Scientist: The target is a CdiI immunity protein domain-containing protein from Methylocaldum, possibly just one domain of it: MMSSFPHLDSFIHIYFGQDFDLIADNMEDLVADFARSSSPDDIRALRADIARFFQQADVESAFKQVYENDIDPHAWHHTADSFLRRVDFLLSNNNP

The starting nanobody, numbered sequentially like the target, is: EVQLVESGGGLVQAGGSLRLSCVASGIIVSLHEMAWYRQPPGNERDWVATIEGGTTDYADSVKGRFTVSRDNAKNTLYLQMNSLEPEDTATYYCWDFDSYIWGQGTLVTVSS

Backbone model:
């Protein structure tokens, strides 16, 4: 069975896909919207997918391969690595 | 350089106990959000437990049987595993949510 990142896939597709600006125009507000509309279990699951993503030997290549049709992290002034870390950090701060 | 080194794994009978250690260098364990994950054979790494400050949290499957803790003087994260079941068989990894580093893992095998 191929490894998957179902919570990360959904998060990237919904919040950083072609319609992201209907939600917000910056990472902080996009993550805050997700956290506000998600259960603690859903937040934990997304953070777990991010952690599992760091098992990849080449995070940059793996991220591009999976998400190139949703997001270019450089447009957000990030590498894939720094983007994932920033999302995870923001998730930790939005957990009241 | 951040480094996490797990130890304490081994073969244990169902109902038994083990304590895993994760010795850290390059970080201060007490200042970080840290977790234990486990990877059963042929499966993904699954979350087990998290510790941040004085707060701990556990996956439903291990709650009441496993305890995450740390020893700040030794810069070490622990996982006390009691009432072990064959389903707990996995390689156990520590993870640092602040540096995004995995340890190398330690294998736990629980025989029936």
């Amino acid at each position: 069975m191929m490894s998957s990142f179902p919570h990360l896939d959904s998060f990237i597709h919904i919040y950083f896909g072609q319609d992201f600006d209907l939600i917000a125009d910056n990472m902080e507000d996009l993550v805050a919207d997700f956290a506000r509309s998600s259960s603690p279990d859903d937040i934990r699951a997304l953070r777990a997918d991010i952690a599992r993503f760091f098992q990849q030997a080449d995070v940059e290549s793996a991220f591009k391969q999976v998400y190139e049709n949703d997001i270019d992290p450089h447009a957000w002034h990030h590498t894939a690595d720094s983007f994932l870390r920033r999302v995870d950090f923001l998730l930790s701060n939005n957990n009241p | 350089e951040v480094q996490l080194v797990e130890s304490g794994g081994g073969l244990v009978q169902a109902g038994g106990s083990l304590r895993l250690s994760c010795v850290a260098s390059g970080i201060i364990v007490s200042l970080h959000e840290m977790a234990w994950y486990r990877q059963p054979p042929g499966n993904e790494r699954d979350w087990v437990a998290t510790i941040e400050g004085g707060t701990t949290d556990y996956a439903d499957s291990v709650k009441g049987r496993f305890t995450v803790s740390r020893d700040n003087a030794k810069n070490t994260l622990y996982l006390q595993m009691n009432s072990l079941e064959p389903e707990d068989t996995a390689t156990y990894y520590c993870w640092d949510f602040d540096s995004y580093i995995w340890g190398q893992g330690t294998l736990v095998t629980v025989s029936s």

The structures and binding effects we discuss all come from computation, not measurement.

Does E52K in the binder's CDR2 make the association less stable?

Colleague: No, it is predicted to become more stable, so this candidate becomes the current lead. E52 has no consistent contact with the target, and K52 only grazes the target's S92. The charge reversal may help, but so faint a contact doesn't explain the gain.

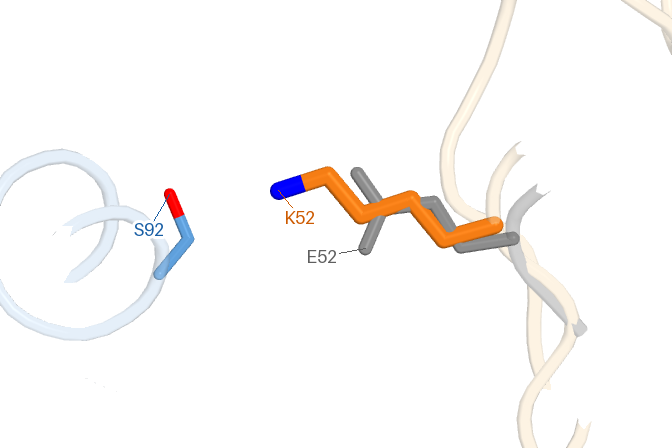
E52K near the target's S92, with the old side chain gray, the new one orange and target residues blue. These views use one predicted model apiece and draw its polar contacts as dashes; some don't hold up in repeat predictions, and the text doesn't count them.

Scientist: Which way does D57N, also in CDR2, shift affinity?

Colleague: Neither way; predicted affinity is about the same, and the lead stays. D57 forms a salt bridge with the target's R44, which neutral asparagine merely brushes. That bridge seems dispensable here.

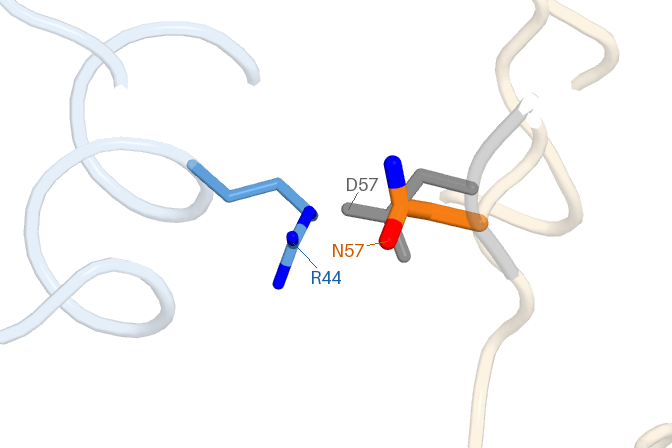
D57N beside the target's R44.

Scientist: Does D57N with S99G and Y100G in CDR3 bind less well than the current lead?

Colleague: Yes, far less well in the prediction, with no reliable pose. Y100 rests against the target's F54, R85 and D88, and hydrogen-bonds to D88 and the R85 backbone. Glycine has no side chain to offer there and may loosen the loop. I suspect that loss, though this candidate doesn't isolate it.

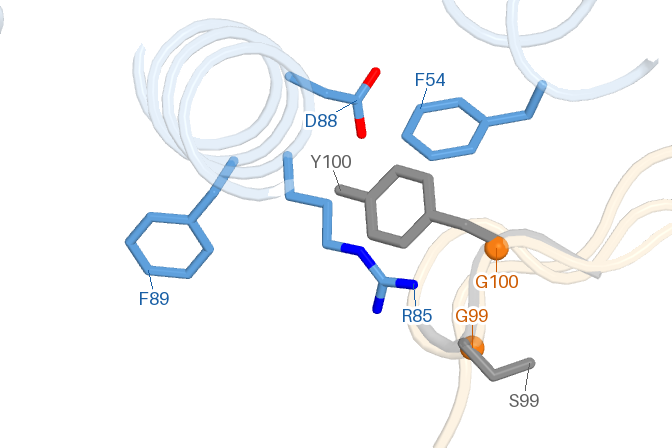
Y100G and S99G overlaid on the lead's pose, with the target's F54, R85, D88 and F89.

Scientist: Do E33N in CDR1, D57N and S99D destabilize the complex?

Colleague: Yes, severely; the prediction can't place the binder with confidence. The mutations remove the acids that pair with the target's R47 and R44, and add one where S99 skims R85. D57N is tolerated alone, which points to the other mutations or the combination.

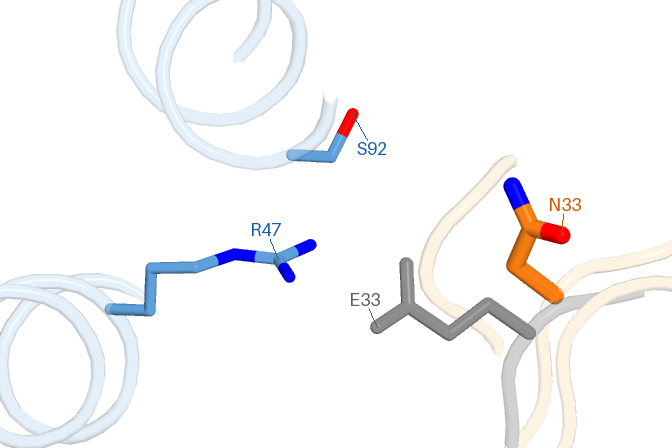
E33N with the target's R47 and S92.

Scientist: What does S99A alone do to affinity?

Colleague: It likely leaves it unchanged, and isn't adopted. Serine and alanine both make only glancing contact with the target's R85, so the hydroxyl appears to contribute little.

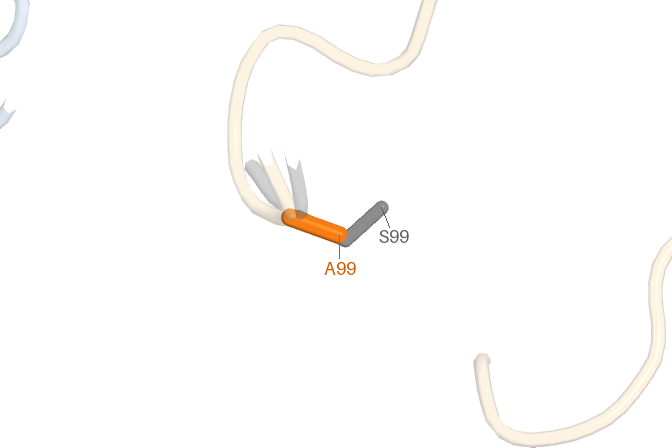
S99A, with no target residue close enough to be drawn.

Scientist: Does the CDR3 candidate W95Y, F97K, Y100R bind less well?

Colleague: Yes, predicted binding is much weaker, and the pose is uncertain. In the lead, W95 lies against the target's A51 and F54, and F97 against R47. Shrinking one ring and replacing the others with positive charges near R47 and R85 could cost packing and add repulsion.

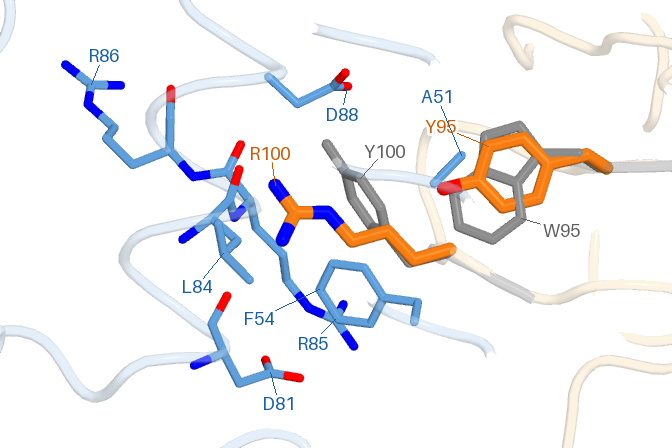
Y100R and W95Y overlaid on the lead's pose, near target residues including A51, F54, R85 and D88.

Scientist: Is the association less stable with Y100N alone?

Colleague: Yes, it is predicted to be far less stable, with no dependable pose. This isolates position 100. Asparagine can hydrogen-bond, but probably lacks the reach and broad surface that let tyrosine both cover the target's F54 and bond to D88.

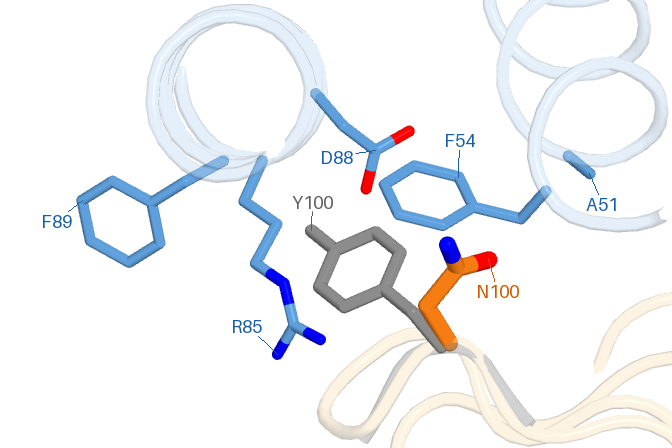
Y100N overlaid on the lead's pose, with the target's A51, F54, R85, D88 and F89.

Scientist: Where does affinity go with D57N, W95D and Y100H?

Colleague: Likely steeply down, and no convincing pose emerges. Aspartate puts a charge where tryptophan covers the target's nonpolar A51 and F54, while histidine is shorter than tyrosine and lacks its hydroxyl. Either could be costly.

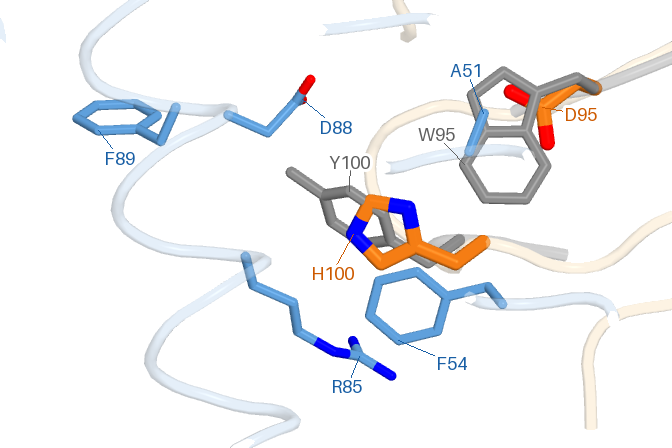
Y100H and W95D overlaid on the lead's pose, with the target's A51, F54, R85, D88 and F89.

Scientist: Does F97I bind less well than the current lead?

Colleague: Yes, far less well, as modelled. Phenylalanine sits against the target's R47, whereas isoleucine only grazes R47 and D88. Being hydrophobic seems insufficient; a flat ring probably suits the arginine better than a branched chain does.

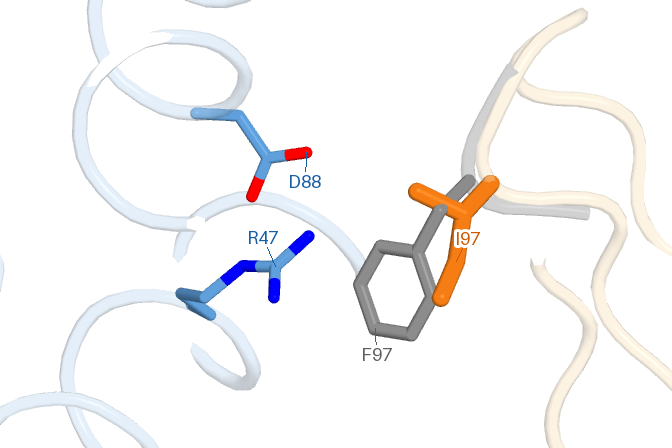
F97I with the target's R47 and D88.

Scientist: Do K52R, S99K and Y100M make the association less stable?

Colleague: Yes, predicted stability falls. The binder's R52 gains a hydrogen bond to the target's S92 backbone, and K99 bonds through its own backbone to R85. Methionine still lies against F54, R85 and D88 but loses tyrosine's hydrogen bonds, which may outweigh those gains.

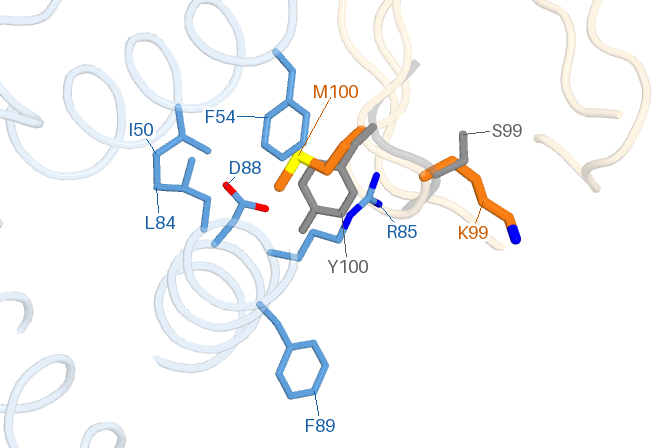
Y100M and S99K near target residues including F54, R85, D88 and F89.

Scientist: Which direction does E33D move affinity?

Colleague: Downward, in the prediction. The salt bridge to the target's R47 disappears, and D33 finds no lasting contact. The charge is the same, so the shorter side chain presumably can't reach. A new hydrogen bond from the binder's S99 backbone to R85 doesn't make up for it.

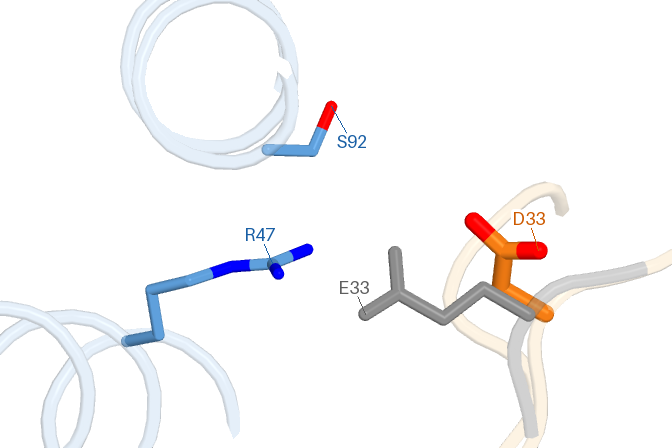
E33D with the target's R47 and S92.

Scientist: Does W95S bind less well?

Colleague: Yes, it is expected to bind much less well, and its pose is unreliable. Small, polar serine would leave the target's A51 and F54 largely uncovered. Since nothing else changes, the tryptophan looks essential to this arrangement.

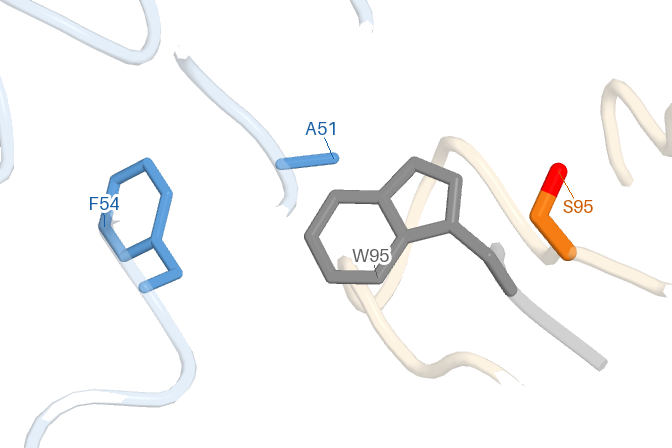
W95S with the target's A51 and F54.

Scientist: Do D57Y, F97Y and S99R destabilize the complex?

Colleague: No, it is predicted to be more stable, and the current lead now carries these mutations along with K52. Y57 trades the salt bridge for packing against the target's R44, Y97 keeps a ring on R47, and R99 only brushes R85. Aromatic rings often pair well with arginine, but no single mutation can take the credit.

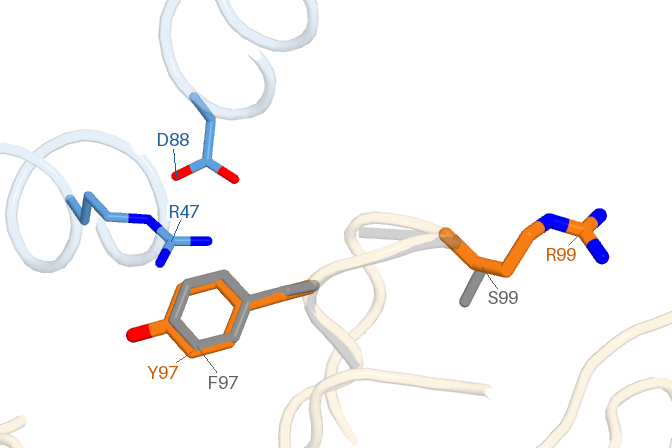
F97Y and S99R with the target's R47 and D88.

Scientist: How does affinity shift with E33R, Y57F and Y100E?

Colleague: It likely plunges, and the binder has no trustworthy placement. E33R turns a salt bridge with the target's R47 into possible repulsion, and Y100E replaces the ring with an acid beside D88. Y57F only removes a hydroxyl, though its effect can't be separated.

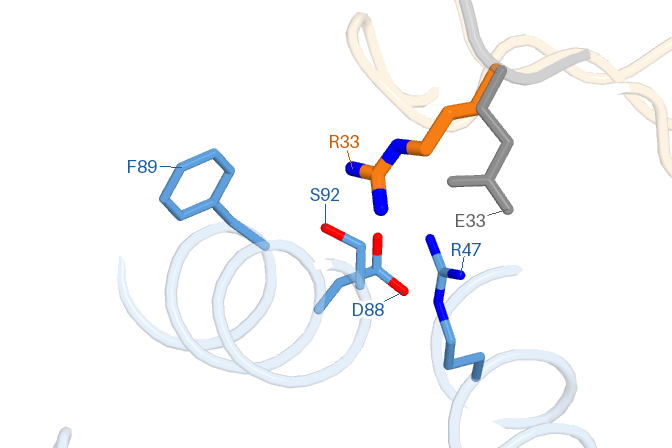
E33R overlaid on the lead's pose, with the target's R47, D88, F89 and S92.

Scientist: Does V29F and L31P in CDR1, together with Y57E, bind less well?

Colleague: No, it is predicted to bind better and becomes the current lead. E57 restores a salt bridge with the target's R44. The binder's T50 also gains a hydrogen bond to R44, and E33 one to S92. Positions 29 and 31 make no steady contact before or after. They might reshape the loop, but their share is unknown.

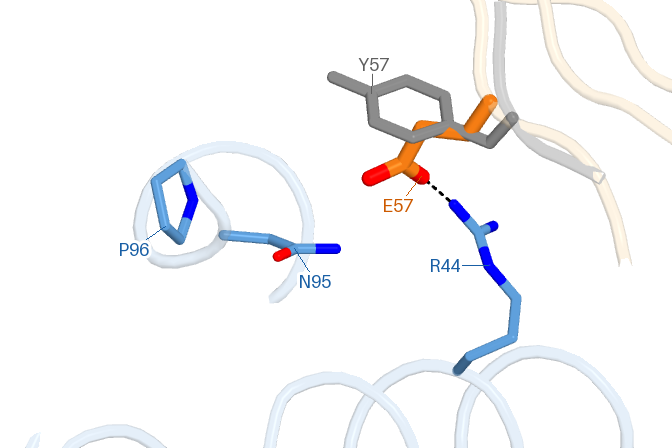
Y57E with the target's R44, N95 and P96.

Scientist: Is the association less stable with W95L, Y97A and Y100W?

Colleague: Yes, predicted stability drops sharply, and the pose is in doubt. Leucine offers the target's A51 and F54 less surface, and alanine removes the ring that now rests on R47 and D88. Tryptophan keeps position 100 aromatic, but is bulkier and has no hydroxyl.

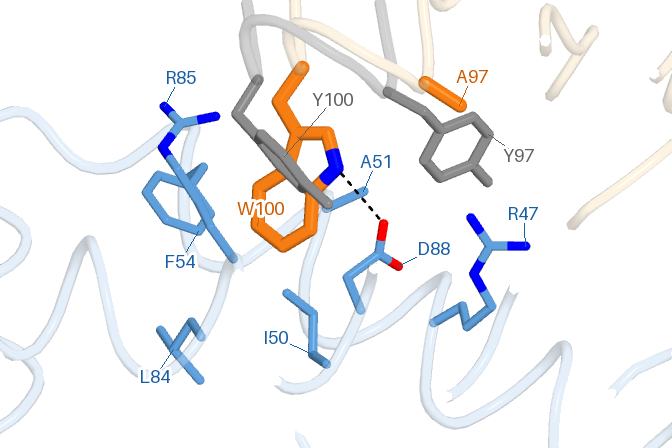
Y100W and Y97A near target residues including R47, F54, R85 and D88.

Scientist: Which way do K52F, W95Q and Y100Q move affinity?

Colleague: Likely far downward, with no settled pose. In the current lead, K52 hydrogen-bonds to the side chain and backbone of the target's S92, which phenylalanine's ring can't do. The glutamines also replace the rings covering F54, so several losses may add up.

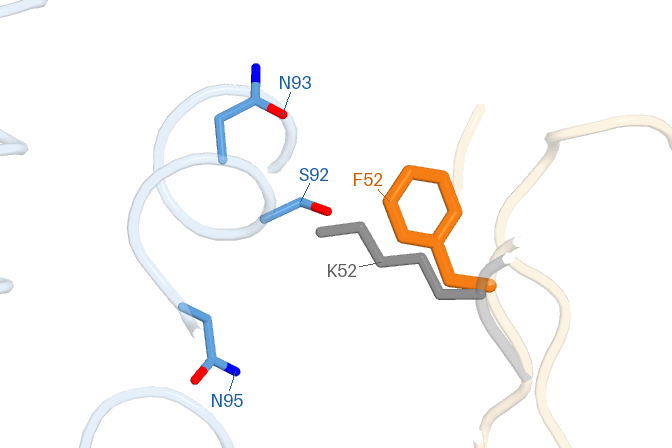
K52F overlaid on the lead's pose, with the target's S92, N93 and N95.

Scientist: Does Y100S bind less well than the current lead?

Colleague: Yes, predicted binding is weaker. Serine still contacts the target's F54 and R85, but loses the D88 contact and tyrosine's hydrogen bonds. The binder's T50 also loses its bond to R44. The drop is milder than with Y100N, perhaps because this lead has more support elsewhere.

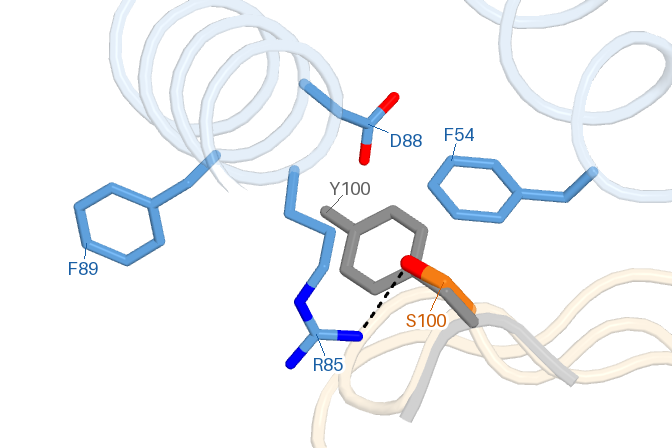
Y100S with the target's F54, R85, D88 and F89.

Scientist: Do T50D in CDR2, R99K and Y100P make the association less stable?

Colleague: Yes, far less stable by prediction, and no credible pose appears. Aspartate could in principle pair with the target's R44, and R99K is conservative. Proline removes tyrosine's ring and hydroxyl and constrains the backbone, making it the likeliest cause, though not an isolated one.

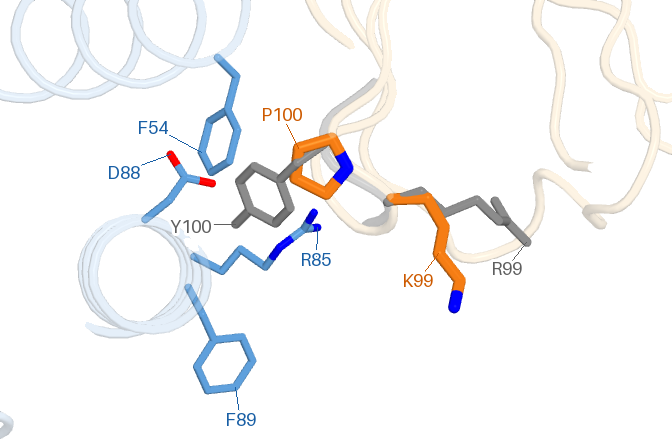
Y100P and R99K overlaid on the lead's pose, with the target's F54, R85, D88 and F89.

Scientist: Which design comes out best overall?

Colleague: The one carrying V29F, L31P, E52K, D57E, F97Y and S99R. It is predicted to bind far better than the start, with a confidently modelled interface: EVQLVESGGGLVQAGGSLRLSCVASGIIFSPHEMAWYRQPPGNERDWVATIKGGTTEYADSVKGRFTVSRDNAKNTLYLQMNSLEPEDTATYYCWDYDRYIWGQGTLVTVSS

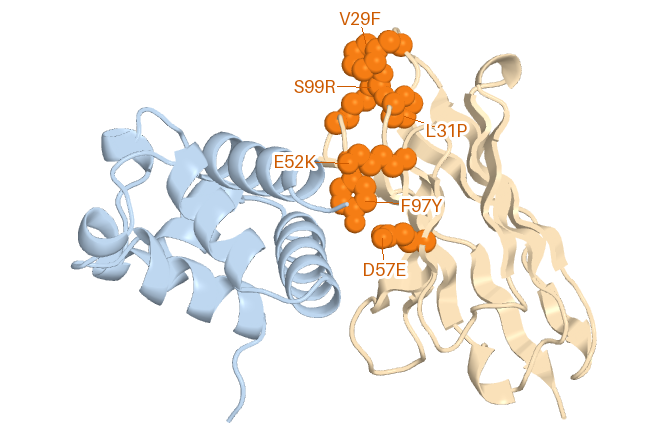
The final complex, with the target pale blue, the binder pale orange and side chains that differ from the start as orange spheres.

Scientist: So what does this target want from a binder?

Colleague: The predictions favor aromatic CDR3 side chains against its helical surface: W95 on the target's A51 and F54, phenylalanine or tyrosine at 97 on R47, and Y100 packing on F54, R85 and D88 while hydrogen-bonding to the latter two.

Around that core, they favor E33, long enough to reach the target's R47, and K52 near S92. Position 57 is more permissive, though the best design pairs E57 and T50 with R44, and position 99 also tolerates change. The binder's framework adds contacts that no candidate tests: Y37 with the target's A48, W47 with R44, R45 with R52 and Q55, and W102 with A51 and Q55.

They argue against shortening E33, shrinking W95, giving up the ring at 97 or replacing Y100. Every candidate that does any of these is predicted to bind less well.